The target is a viral A-type inclusion protein from Mucilaginibacter, possibly a single domain of it: MKKISIVLLTAFILSGCGDKRAEQKAILGDVLKIHEKVMSDDEQLTKNKMQLDTIIKENKLSKLDSAKLLSAKLVAADSLMDKWMHDFEPDQTKKSTEDAVVYMKAQKKQIMAIDSELNAAVKESNQYLIKVKSK

The starting binder is an antibody Fv: VH: EVKLQESGAELVKPGASVKLSCKASGYRFTKYTMDWVKQRPGQGLEWIGNIDPGKGKTNYNEKFKNKATLTVDTSSSTAYMQLSSLTSDDSAVYYCARRDTFNPGSGSFGMQFWGQGTSVTVSS VL: DIVMTQSQKFMSTSVGDRVSITCKASQNIKIYASWYQQKPGKSPKPLIYWSFVRFTGVPDRFTGSRSGTDFTLTISNVQSEDLADYFCEQDYNLPFTFGAGTKLELK

This is the structural model for those sequences.
């Protein structure tokens, strides 16, 4: 307690920076968990797209427009993930700690939206492919 | 589950060539680079090069540019490394490893998954 | 080429200790350093990427840090299964390069 005035001023400055840097890293952890989930779902996306493309090429269904629409949804979700990965900057050391937190919060929101879109596209194509295979 | 299955041990004569394989499963093969790493007995790791299976682009460590040739077969999700003009210095364990890459302004995730390694022994 | 220098080839420790393994890059590599653990006869196991992010399944006792071009892997509460070789790697610029390794041994 001997440095109460200096420690309080120093602790305020360091605590503020330290809290924001720790917050940045925690949000980065959340972003990376969601990214890992999106990447693990990419295998199913690829399988579904291959099956839809086979159906489209063979032209064997009366609802060919549904297969084309679902294939396009899978491509769109995959493209959003690729663009996000291309644009993402994990090294935020040039930003202030406040700006780094803002950046990471925006990235978390974006990857959550990509996860939701990819999940929907995979689910819809799964349902279609199950239905088509049952004759 | 991601798995990298490498080909079996090789015993070869000096001056010969060998082609090592690395079969990938459990992920979209074209979304990640495949890196190759050399380790001589009791020694450290050397990066040989990598290949982008989607684009076919290769990068080589200059040290290995005239030694190693990296190719892929996307239909079988298999990466290959051919080592030519073998000498005793080429006796090592060779690993394949998957690396996730980001474009400029982003780094890669390091090498997340490794094969079990292929031992190459060049007979004296 | 970027040289990754692990100045300590051997480190002795005891179970329960805190140990730090260092790696110095010859150039600015931003955060793009990784750490790998390797036991005899096994493939390297990934521990840390981007200087401080643990790979999935890596215990919390492994932490990474950066100060400029100095990178540190810290193992708190060392366990007997942590006795291994440790390598740093940079993947900021081609060719990617490894440190020579640090062997962690029991006292």

The target site is mostly helical. It combines acidic residues (E36, D42, E43, D78, D82) with nonpolar ones (L28, L32, M39, W84, M85), beside a loop carrying F88, E89, P90 and D91. Antibody numbering is sequential along each chain. All structures and binding effects here are predictions from modelled interfaces, not measurements. Each round tests one swap on the incumbent, the best design so far.

## Round 1: heavy-chain K31

We first examine K to I at heavy-chain position 31, in CDR-H1. Predicted binding is greatly diminished. Lysine forms salt bridges with the target's D78 and D82, which uncharged isoleucine cannot do, and the variant has no reliable placement. The lost charge pairing is the likely cause.

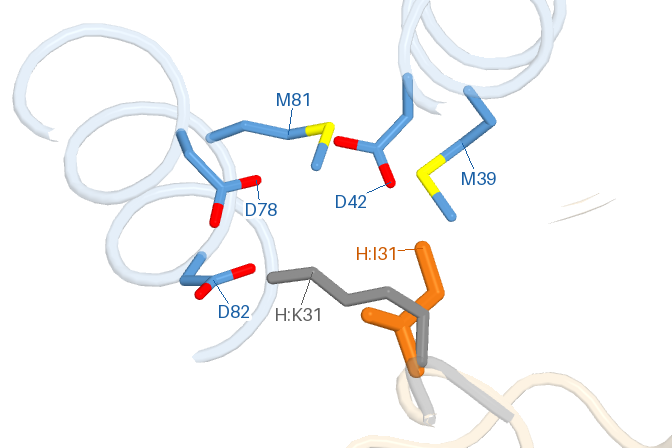
Heavy-chain K to I at position 31, laid onto the earlier pose near target D78 and D82, with the old side chain gray, the new one orange and target residues blue. In every panel, a dashed line is a polar contact in that particular model; the text follows the consensus of the predictions, so the two can differ.

## Round 2: light-chain I31

Once I to F is made at light-chain position 31, in CDR-L1, the modelled interaction is badly undermined. Isoleucine rests against the target's P90 and D91. With phenylalanine the binding geometry is uncertain; perhaps the rigid ring is too bulky for this loop.

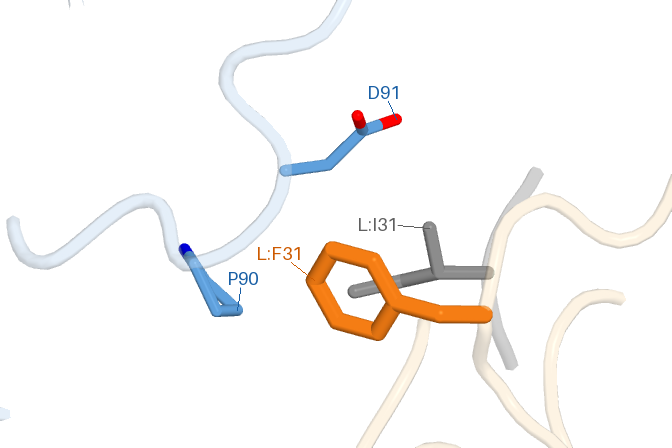
Light-chain I to F at position 31, with target P90 and D91.

## Round 3: heavy-chain Y32

Introducing Y to D at heavy-chain position 32, in CDR-H1, sharply lowers predicted affinity. Tyrosine lies against the target's M39, whereas the aspartate variant cannot be placed with confidence. It plausibly suffers both from losing a ring and from bringing negative charge to an acidic region.

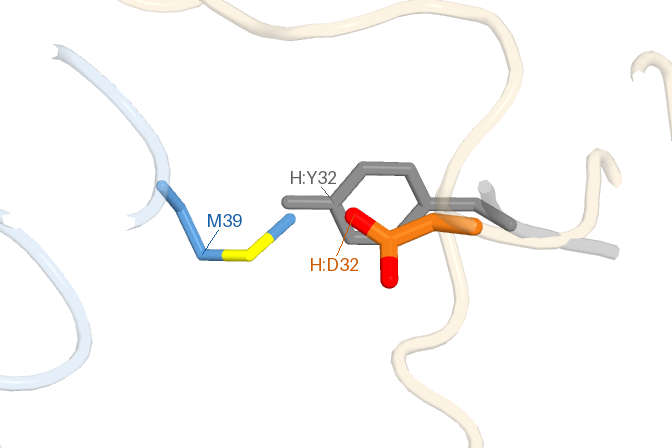
Heavy-chain Y to D at position 32, with target M39.

## Round 4: light-chain Y32

For predicted binding, Y to N at light-chain position 32, in CDR-L1, is highly detrimental. Tyrosine hydrogen-bonds to the target's E89 and covers P90. Asparagine is shorter and has no flat ring to offer proline, which may be why no dependable arrangement emerges.

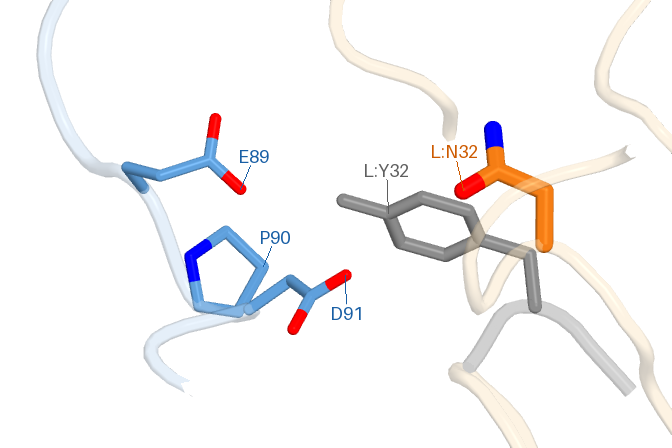
Light-chain Y to N at position 32, with target E89, P90 and D91.

## Round 5: heavy-chain R28

The binder is altered by R to G at heavy-chain position 28, in CDR-H1. Its modelled grip loosens. Arginine forms salt bridges with the target's D42 and D78, hydrogen-bonds to T46, and leans against D42 and T46. Glycine has no side chain for any of this, and the variant's position is uncertain. The starting design remains the incumbent.

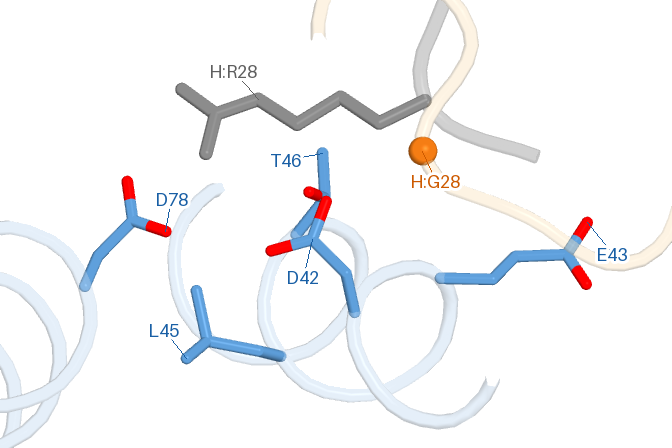
Heavy-chain R to G at position 28, with target D42, T46 and D78.

## Round 6: heavy-chain K31

Here we examine K to R at heavy-chain position 31. Predicted binding is enhanced, and this becomes the incumbent. Arginine keeps lysine's salt bridges to the target's D78 and D82, adds one to D42, and touches M39. Its broad guanidinium group probably spans the acidic cluster better than lysine's compact amino group.

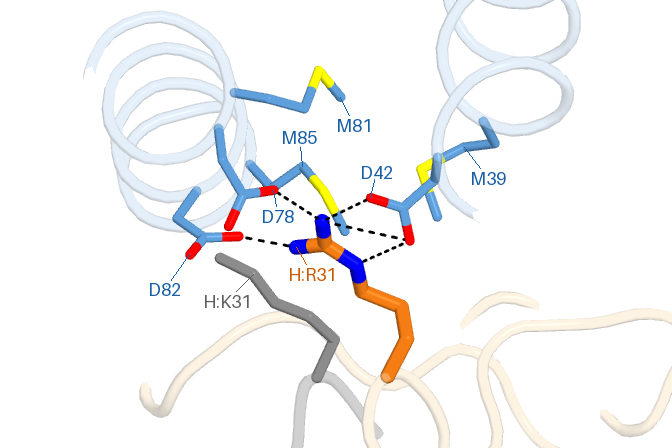
Heavy-chain K to R at position 31, with target M39, D42, D78 and D82.

## Round 7: light-chain Y32

Once Y to Q is made at light-chain position 32, the computed interaction is severely weakened. In this incumbent, tyrosine's contact is with the target's P90 alone. Glutamine is longer than asparagine but again leaves the complex poorly defined, suggesting that the ring matters more than hydrogen bonding.

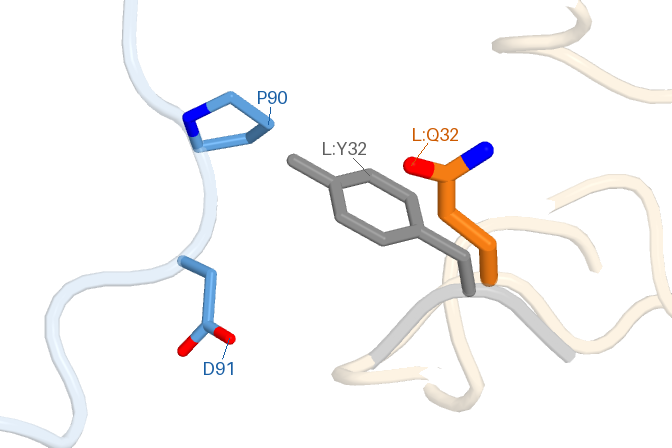
Light-chain Y to Q at position 32, with target P90 and D91.

## Round 8: heavy-chain F102

Introducing F to W at heavy-chain position 102, in CDR-H3, raises predicted affinity, and the swap is kept. Phenylalanine sits against the target's H35, M85 and F88. Tryptophan retains these and reaches W84 too, so its larger ring system seems to fill this mostly nonpolar patch more completely.

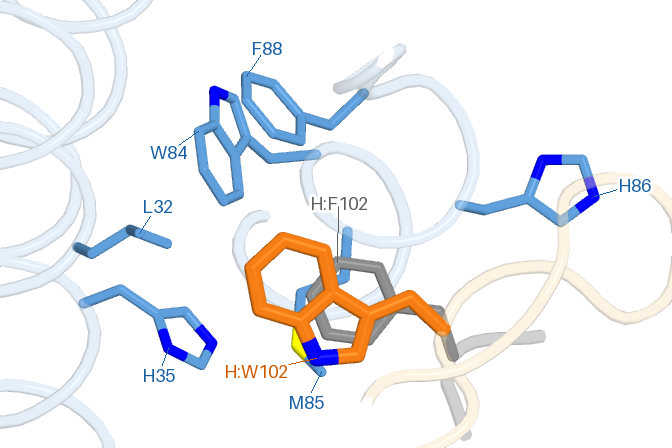
Heavy-chain F to W at position 102, with target H35, W84, M85 and F88.

## Round 9: heavy-chain Y32

For modelled binding, Y to W at heavy-chain position 32 is beneficial, giving a new incumbent. Tyrosine meets the target's M39, while tryptophan meets both M39 and M85. The backbone of heavy-chain Y27 also gains a hydrogen bond to target E43. Methionines mould well around aromatic rings, which could explain the preference for tryptophan over tyrosine, and tyrosine over aspartate.

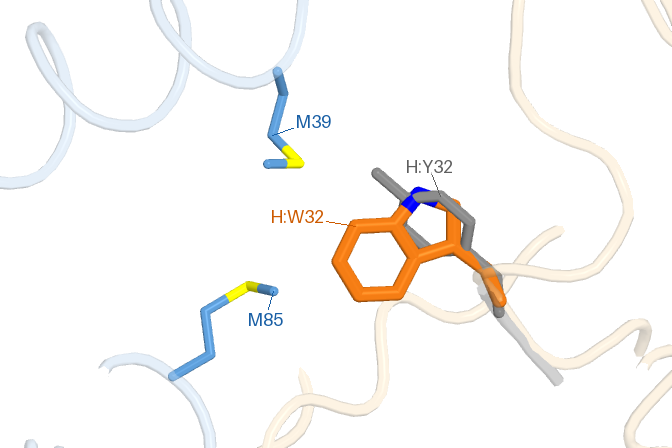
Heavy-chain Y to W at position 32, with target M39 and M85.

## Round 10: light-chain Y49

The binder is altered by Y to M at light-chain position 49, in the framework. Its predicted hold slackens, so the incumbent stands. Tyrosine only grazes the target's L32; methionine makes fuller contact, but the binder shifts.

Heavy-chain T101 now meets target M85, and heavy-chain S106 hydrogen-bonds to target E89. Heavy-chain R28 trades its packing against target D42 for a backbone hydrogen bond. Meanwhile heavy-chain Y27 loses its bond to target E43, and heavy-chain W102 leaves target H35. These losses may outweigh the gains, though the contacts alone do not settle it.

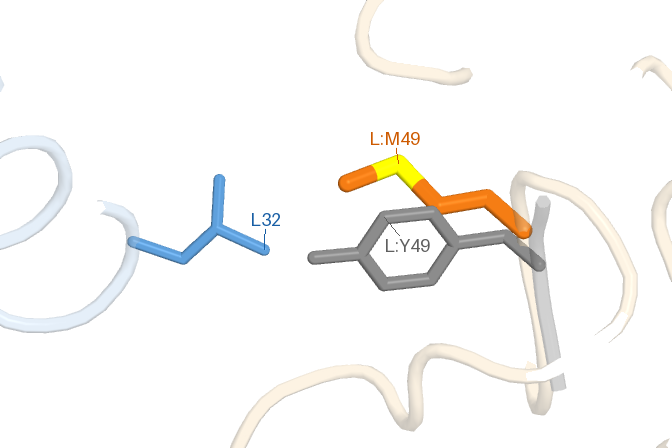
Light-chain Y to M at position 49, with target L32.

## Round 11: heavy-chain W102

Next we examine W to Y at heavy-chain position 102. Predicted binding is diminished. Tryptophan nestles among the target's H35, W84, M85 and F88, but tyrosine keeps no lasting contact. Heavy-chain F109 picks up target H35, while heavy-chain W32 loses target M85. Since the similarly sized phenylalanine does engage this patch, tyrosine's polar hydroxyl may be the obstacle.

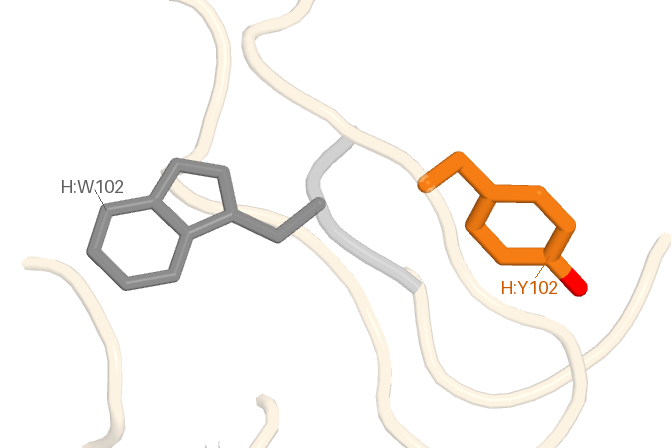
Heavy-chain W to Y at position 102, with the old binder laid onto the new pose and no target residue near enough to draw.

## Round 12: heavy-chain R28

Once R to S is made at heavy-chain position 28, the predicted interaction is heavily undermined. Arginine lies along the target's D42 and pairs with both D42 and D78. The serine variant finds no convincing placement, presumably because, like glycine, serine lacks charge and reach.

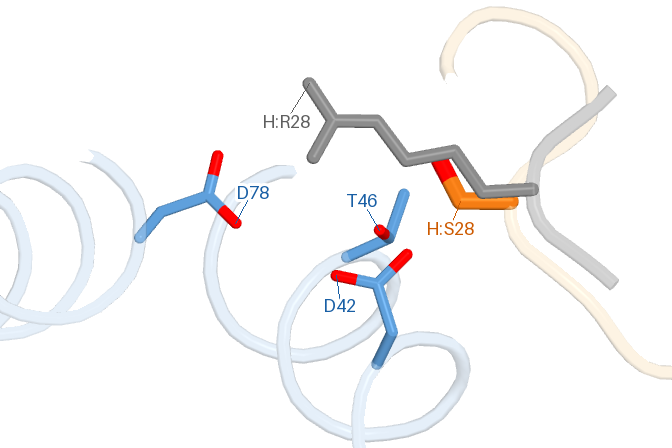
Heavy-chain R to S at position 28, with target D42, T46 and D78.

## Round 13: light-chain F52

Introducing F to S at light-chain position 52, in CDR-L2, steeply lowers computed affinity. Phenylalanine covers the target's K25 and L28, while serine makes no persistent contact. The bond from heavy-chain Y27 to target E43 also disappears. A small polar group is probably a poor partner for leucine and lysine's hydrocarbon stem.

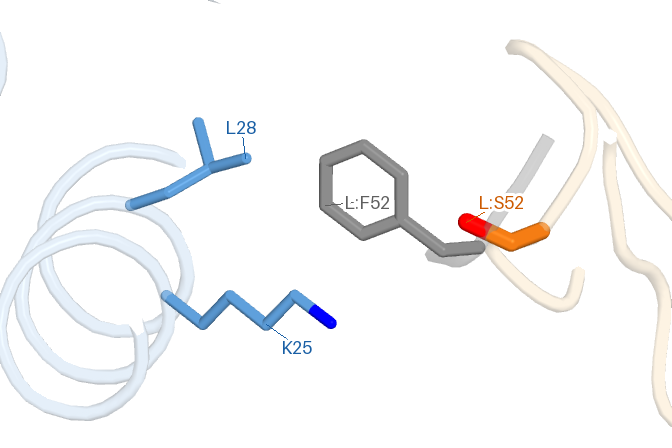
Light-chain F to S at position 52, with target K25 and L28.

## Round 14: heavy-chain R31

For predicted binding, R to S at heavy-chain position 31 is very harmful. Arginine presses against the target's M39 and D42 and forms salt bridges with D42, D78 and D82. With serine, the docking is unresolved. Both neutral residues tried here, one nonpolar and one polar, fare badly, which points to a need for positive charge.

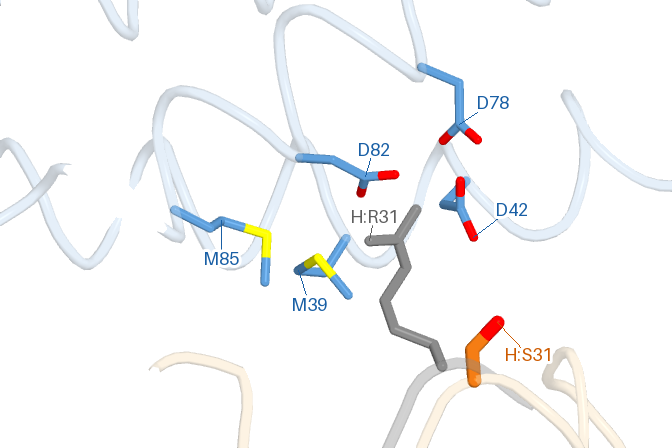
Heavy-chain R to S at position 31, with target M39, D42, D78 and D82.

## What the target wants

The best design is the round 9 incumbent, carrying the heavy-chain swaps K to R at position 31, Y to W at position 32 and F to W at position 102. Its interface is confidently modelled, and it is predicted to bind far better than the start.

Its sequence is: VH: EVKLQESGAELVKPGASVKLSCKASGYRFTRWTMDWVKQRPGQGLEWIGNIDPGKGKTNYNEKFKNKATLTVDTSSSTAYMQLSSLTSDDSAVYYCARRDTWNPGSGSFGMQFWGQGTSVTVSS VL: DIVMTQSQKFMSTSVGDRVSITCKASQNIKIYASWYQQKPGKSPKPLIYWSFVRFTGVPDRFTGSRSGTDFTLTISNVQSEDLADYFCEQDYNLPFTFGAGTKLELK

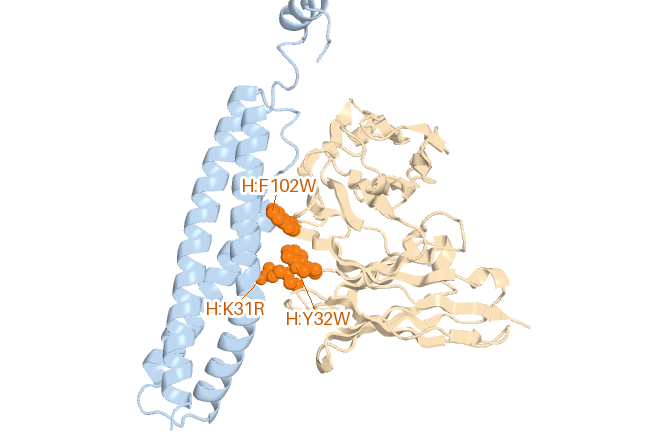
The whole final complex, with the target pale blue, the binder pale orange and the side chains that differ from the start as orange spheres.

The predictions favor arginine at heavy-chain positions 28 and 31, facing the target's acidic cluster of D42, D78 and D82. They also favor tryptophan at heavy-chain position 32, against target M39 and M85, and at position 102, against target H35, W84, M85 and F88.

On the light chain, they favor keeping I31 and Y32 beside target P90, F52 over target K25 and L28, and Y49 in the framework. Light-chain W50, V53 and T56 and heavy-chain Y27 and N103 also contact the target but are untested.

The modelled results argue against neutralizing either arginine, replacing the contacting rings with smaller polar side chains, or placing tyrosine at heavy-chain position 102. Extra bulk is favored only where there appears to be room: the two tryptophans help, while phenylalanine at light-chain position 31 does not.